# Mutations in a minibinder against pyridoxamine 5'-phosphate oxidase

The target is pyridoxamine 5'-phosphate oxidase from Bacillota.

Target sequence (possibly a single domain): MRRKDREVTDYDAIVGIIEQCDILRIGLADGEYPYIVPLNFAYTVSGTHIDLYVHGAKAGRKYDLMRKNGRCSFEMDIPLRMECITDKKDVTMHYKCVMGTADITFLEGEEKQSAIDGILMARYEQTRDFDYNRSIVAATAVARLSVTSITAMVNSESGGAE

Starting binder sequence: RRFSDRDAARRVLRAVFRRIVFQGGPFTESFPLRFLDRVMRRQLGDSAEAARLRERIRREFEEIFASLRSREDVLRYLREVLDR

Computed backbone of the complex, before any changes:
């Protein structure tokens, strides 16, 4: 590996950035302009594979495009801070971001319930099984976004992979 | 061993161990440390008063995690110790 351990830690570094992000933004192809939607999200990692999990209404433009397209692009980021470069009287913004593409699978039945109870609730820091209104669960769509490509970009003082 | 400090520690550890079980990723101590600090700050705050409790919880997390060998062990610990 060339400073090769950086290449091996790219997944670990990317997952570290994902962990610090609160908002996922997905891009859905829709004719002349893509439709861009901010979402809360959770994630899982299995080996080098990343899945993102989102939920929302079972109706509307986002839902229809997700069903129709079966794929999306995505972005998430964290602003770290402004740095004042005193001897040059200049400013730069430090940030980390992740971008990529994913295939969309809507979950139903036991898989949907498991994703809600485990993955989504753990990310939202719910520490017990939540007694959900069954009508709300039935009306909620849950989707797994299976990541097909992913890149990260970092502007930080230390080159920031950690 | 104050009652509210013990309850707070249990809530934090439960949240972190649920993330280890359900989120996946490398089963190493360094991986959960990425989110332990965020969980502690969100649940306990950033004050100097809370800092002692956060440090005690970090040590307790490290001791417990060192005794576990797999996600199955973490799930068992979660169910049998933290989920009364």

All structures and outcomes described here are computed predictions, not measurements.

## Trial 1: R19K + P26E + F31R

Binder R19, in helix 1, forms a salt bridge with target E19 and rests against target A122 and R123. Binder F31, in helix 2, touches target V15, while loop residue P26 has no lasting contact.

The predicted effect on binding is unfavorable, and the starting design remains the reference. The variant cannot be placed reliably, so no new contacts explain the loss. One possible cost is putting a charge where an aromatic ring covers the hydrophobic target V15.

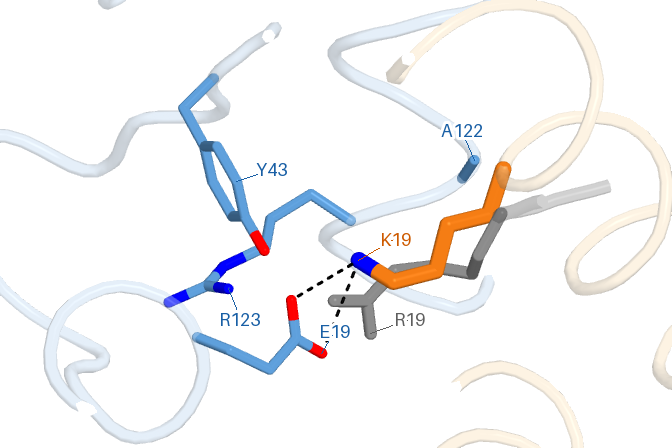
R19K near target E19, Y43, A122 and R123, with the old side chain gray, the new one orange and target residues blue. In every panel, a dashed line is a polar contact in that particular model; a bond that most other predictions lack is treated as absent in the text.

## Trial 2: R14Q + R19K + F35I + R52E

In helix 1, binder R14 and R19 lie beside the like charges of target R128 and R123, respectively. Binder F35, in helix 2, touches target E19, and binder R52, in helix 3, has no lasting contact.

With these mutations, the binder is predicted to grip the target better, and it becomes the reference. Binder K19 hydrogen-bonds to the backbone of target A122 and R123 and pairs with target E125. Binder I35 keeps the contact with target E19, while Q14 and E52 have no stable partner. Less repulsion from the target's arginines may contribute, although no mutation is isolated.

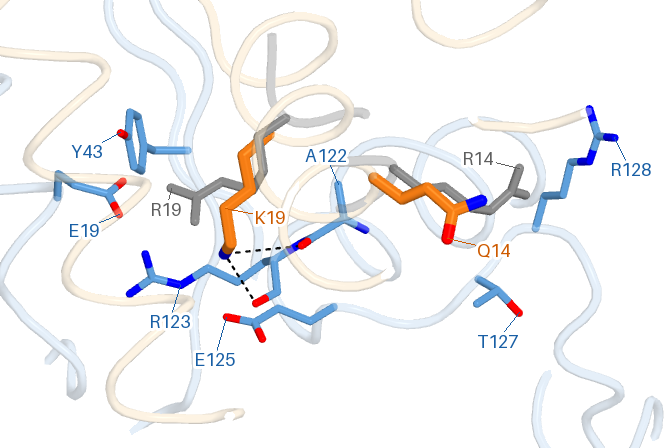
R19K and R14Q with target E19, A122, R123, E125 and R128.

## Trial 3: F22Y + R34L

Binder F22, in helix 1, lies against target G118, I119 and A122. Binder R34, in helix 2, touches target G16 and hydrogen-bonds to target Q20, close to positively charged target K96.

Predicted affinity improves, and both mutations are carried forward. Binder Y22 stays on target G118 and A122, and binder L34 covers target G16, E19 and Q20. Leucine plausibly suits the helix surface left open by glycine, and it removes a repulsive charge, but the tyrosine may also matter.

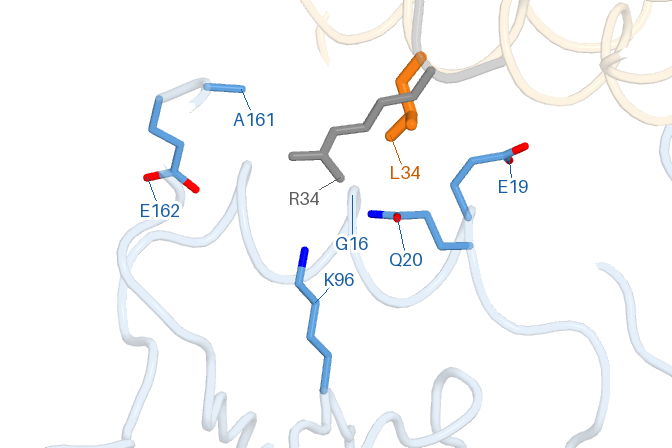
R34L with target G16, E19, Q20 and K96.

## Trial 4: R18E + Q23E + G24L + P26V

In helix 1, binder R18 hydrogen-bonds to the backbone of target D117 and Q126, and binder Q23 to target E19, Y43 and the V45 backbone. In the binder's loop, G24 grazes target V45, and P26 rests on target D12 and V15.

Compared with the reference, the variant shows a large loss of predicted affinity and is dropped. No reliable complex emerges. The glutamates are plausible causes, since both replace hydrogen-bond donors that face target oxygens.

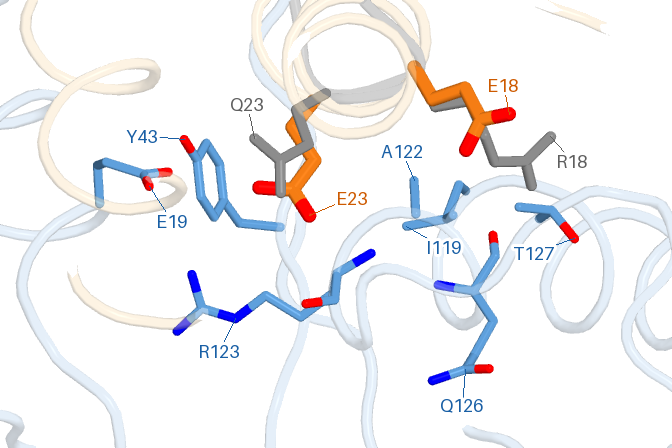
Q23E and R18E laid onto the earlier design's pose, with target E19, Y43, Q126 and T127.

## Trial 5: A15D + R18M

Binder A15, in helix 1, touches target E125. Binder R18 leans on target T127 in addition to its backbone bonds.

Introducing the pair lowers predicted affinity, and the reference stands. Binder D15 gains a salt bridge with target R128, but M18 holds no contact, and binder K19 loses its bond to target R123. The new ion pair apparently cannot offset the lost hydrogen bonds, which a methionine side chain cannot donate.

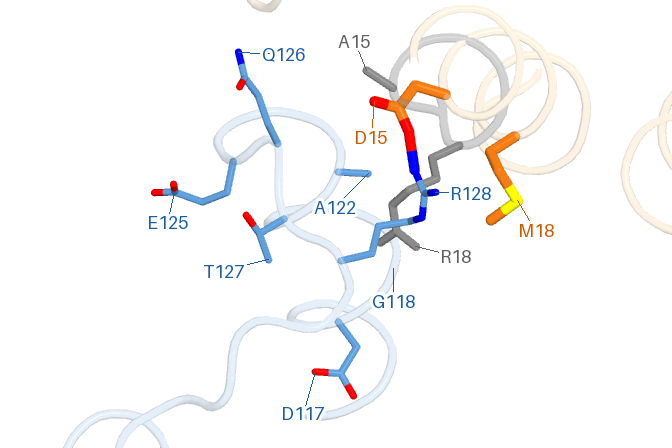
R18M and A15D with target D117, E125, Q126, T127 and R128.

## Trial 6: R18G + I35V

Binder R18 links the backbones of target D117 and Q126, while binder I35 sits against target E19.

If both are shortened, binding is expected to weaken, so neither mutation is kept. Binder V35 still touches target E19, but G18 makes no stable contact. The binder shifts, and its K19 trades target E125 for target E19. Arginine at 18 may therefore help position the helix, which glycine could also destabilize.

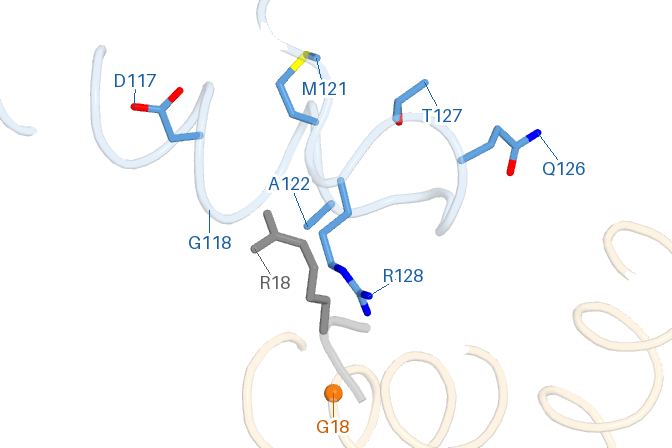
R18G with target D117, Q126 and T127.

## Trial 7: Q14K + A15I + P32A

Binder Q14 only brushes target T127, and binder A15 touches target E125. Binder P32, in helix 2, has no persistent contact.

The computed effect on binding is favorable, and this variant becomes the reference. Binder K14 now rests on target T127 and I15 on target E125, while A32 stays off the target. The larger side chains may fit this target loop more closely, and removing proline may steady helix 2. These contributions cannot be separated.

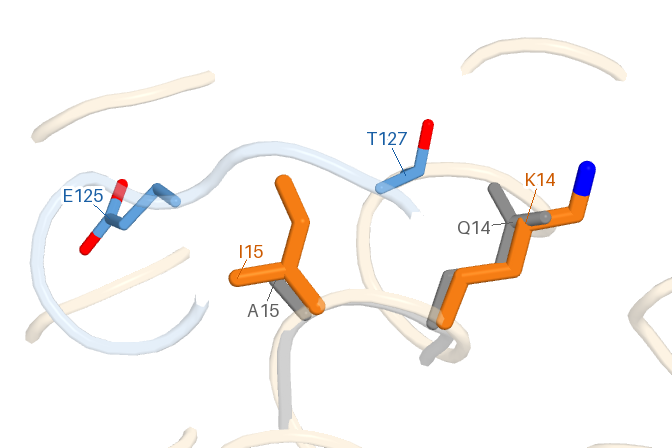
A15I and Q14K with target E125 and T127.

## Trial 8: R18W + K19M + Y22L

Binder R18 and K19 both donate hydrogen bonds to the target backbone, and K19 also pairs with target E125. Binder Y22 covers target G118 and A122.

With these mutations, the binder is predicted to grip the target far worse, and the reference is retained. The complex cannot be modelled with confidence. Hydrophobic replacements at 18 and 19 probably fail to reproduce the polar network of helix 1.

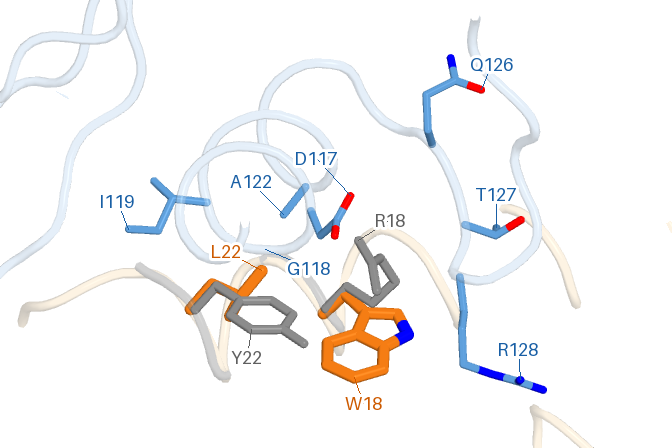
Y22L and R18W laid onto the earlier design's pose, with target D117, G118, A122 and Q126.

## Trial 9: K19R + Q43E

Binder K19 forms a salt bridge with target E125, which also accepts a hydrogen bond from binder Q43 in helix 2.

Modelled affinity is reduced, and the pair is discarded. Binder R19 turns to target E19, near the like charge of target R123, and binder E43 touches target T127. Binder K14 and R18 both leave that threonine. Arginine may fit this site less well than lysine, and the new glutamate may be repelled by target E125.

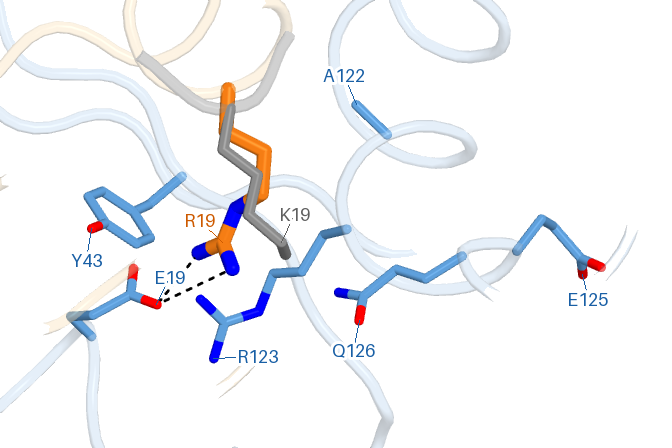
K19R with target E19, A122, R123 and E125.

## Trial 10: K14A + V39A

Binder K14 lies against target T127, and binder V39, in helix 2, against target E125.

Relative to the reference, the variant loses predicted affinity and is set aside. Binder A14 has no lasting contact, and A39 scarcely reaches target E125. Binder R18 and K19 also lose bonds to the target backbone, suggesting that the surrounding packing supports these polar contacts.

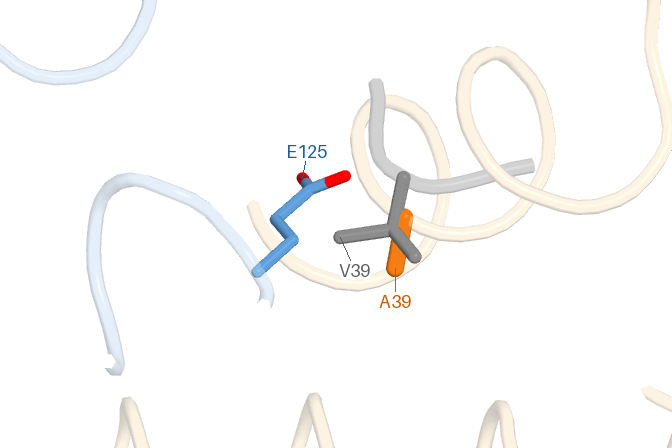
V39A with target E125.

## Trial 11: V39Q + D83T

Binder V39 contacts target E125. Binder D83, in the C-terminal tail, holds target R128 through a salt bridge and a backbone hydrogen bond.

Introducing these mutations sharply lowers predicted affinity, leaving the reference unchanged. Binder Q39 only grazes target A122, T83 disengages, and K19 loses its bonds to the target backbone. Poorer packing and the missing negative charge could both loosen the hold on the target's E125–R128 loop.

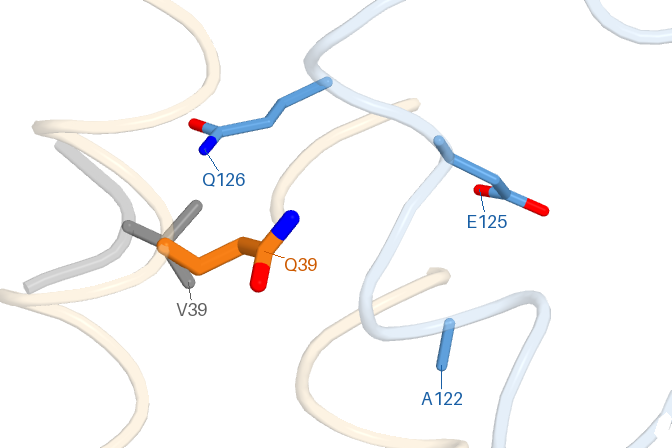
V39Q with target A122, E125 and Q126.

## Trial 12: K19A + R38Y

Binder K19 engages target A122, R123 and E125. Binder R38, in helix 2, forms salt bridges with target E19 and D22 and hydrogen-bonds to the backbone of target E19 and Q20.

If both are replaced, binding is expected to weaken greatly, and the reference stays. No dependable binding mode is found. A likely reason is that each helix loses a positive charge facing the target's acidic residues.

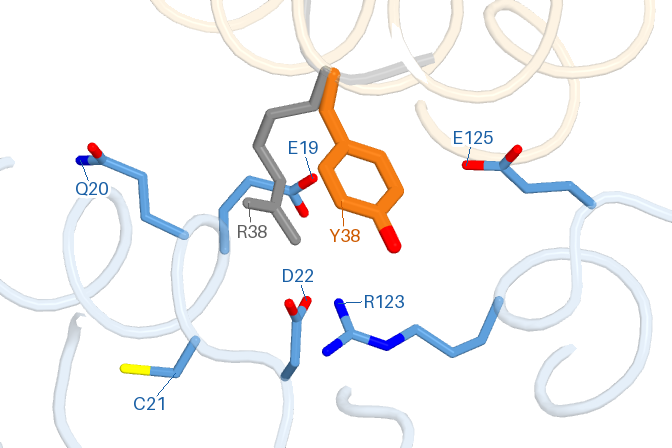
R38Y laid onto the earlier design's pose, with target E19, Q20, D22 and R123.

## Trial 13: K19H + P26Y

Binder K19 reaches target E125 and the nearby backbone, while binder P26 sits on target D12 and V15.

The predicted effect on binding is strongly unfavorable, and neither mutation is retained. The binder's placement is too uncertain to assign contacts. Histidine, shorter and mostly neutral, probably cannot stand in for lysine, and tyrosine may crowd the loop.

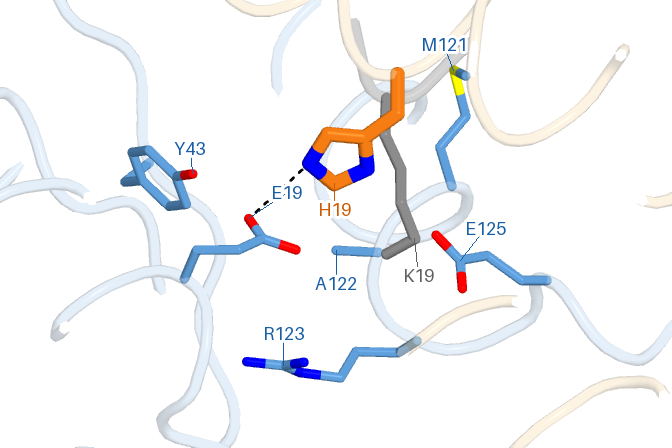
K19H with target E19, A122, R123 and E125.

## Trial 14: R18H + G24Y + R38S

Binder R18 bonds to the backbone of target D117 and Q126, and binder R38 pairs with target E19 and D22. Binder G24 lightly touches target V45.

With this set, the binder is modelled to grip the target much worse, so the reference holds. No credible complex results. The shorter residues probably cannot reach the arginines' partners, and replacing glycine may distort the turn after helix 1.

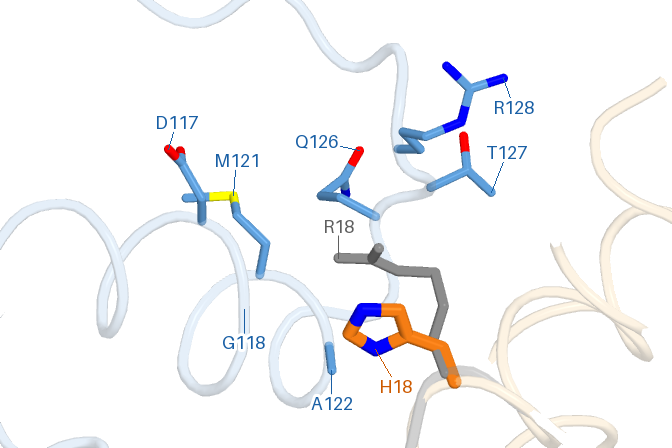
R18H laid onto the earlier design's pose, with target D117, Q126 and T127.

## Trial 15: Y22F + P26Q + R42Y

Binder Y22 rests on target G118 and A122, and binder P26 on target D12 and V15. Binder R42, in helix 2, forms salt bridges with target D22 and E125.

Predicted affinity is reduced, and the variant is not kept. Binder F22 touches target T44, Y53 and G118, while binder Q26 and Y42 hydrogen-bond to target D12 and D22, respectively. These gains apparently do not repay the lost salt bridges and the departure of binder K14 and R18 from target T127.

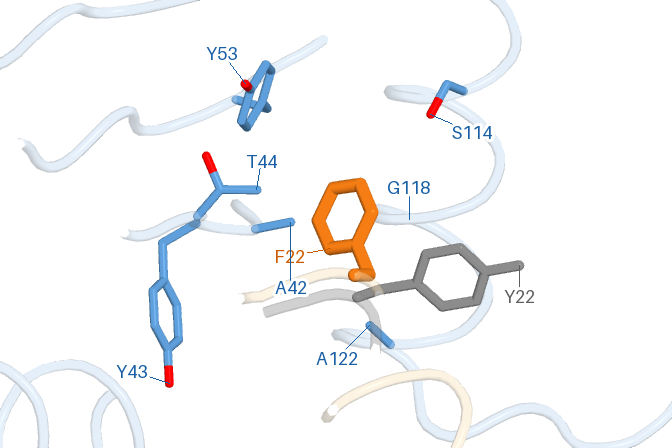
Y22F with target T44, Y53, G118 and A122.

## Trial 16: I15A + K19R + Q23T + L34R

Binder I15 and K19 contact target E125. Binder Q23 hydrogen-bonds to target E19 and Y43, and binder L34 covers target G16, E19 and Q20.

Against the reference, the variant shows a large loss of computed affinity and is rejected. Binder A15 loses contact, and R34 only skims the target. Binder T23 keeps the backbone bond to target V45 but loses the side-chain hydrogen bonds. Binder R19 pairs with target E19 and E125, yet lies near target R123. Lost packing, lost hydrogen bonds and renewed repulsion may all contribute.

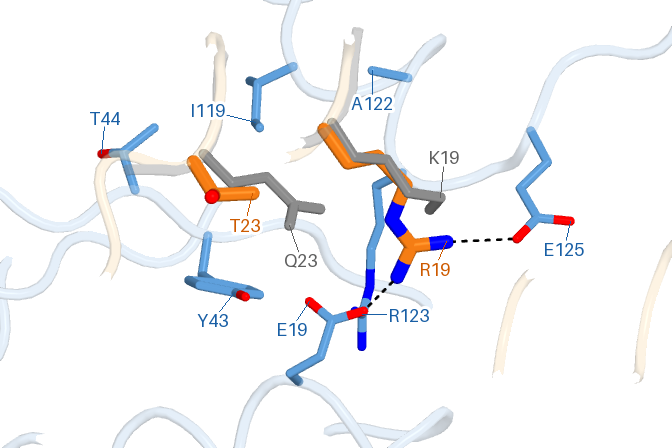
K19R and Q23T with target E19, Y43, R123 and E125.

## Final design

The best design comes from trial 7 and is predicted to bind far better than the start. It carries R14K + A15I + R19K + F22Y + P32A + R34L + F35I + R52E, and its interface is modelled with confidence.

Final sequence: RRFSDRDAARRVLKIVFRKIVYQGGPFTESFALLILDRVMRRQLGDSAEAAELRERIRREFEEIFASLRSREDVLRYLREVLDR

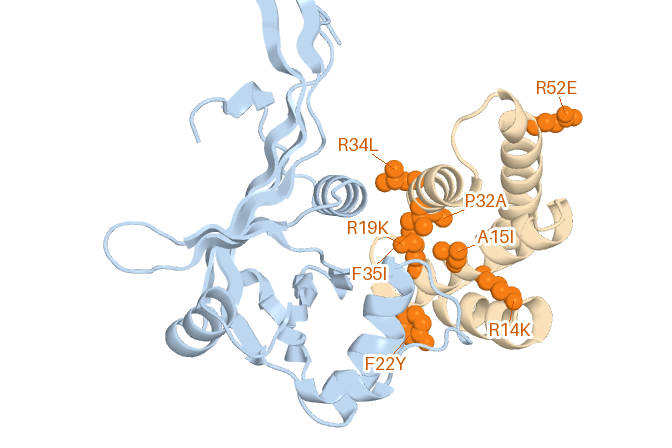
The final complex, with the target pale blue, the binder pale orange and side chains that differ from the start as orange spheres.

## What the predictions favor

Because every trial combines mutations, preferences at single positions are inferences. The predictions favor long, positive hydrogen-bond donors at the center of the interface. Binder R18 and K19 engage the target backbone between D117 and Q126, and binder K19, R38 and R42 meet the acidic patch of target E19, D22 and E125. Binder Q23 supplies a neutral amide for target E19 and Y43, and binder D83 an acid for target R128.

Around these, the favored side chains provide packing. Binder P26, F31, L34 and I35 present nonpolar surface to the target's D12–Q20 helix. An aromatic ring at binder position 22 covers target G118 and A122, binder I15 and V39 rest on target E125, and binder K14 reaches target T127.

The predictions argue against removing the positive charges at binder positions 18, 19, 38 and 42, placing acids at 18, 23 or 43, shrinking the residues that touch the target's E125–R128 loop, or adding bulk at binder positions 24 and 26. They also suggest avoiding arginine at binder positions 14, 19 and 34, where it can approach target R128, R123 and K96.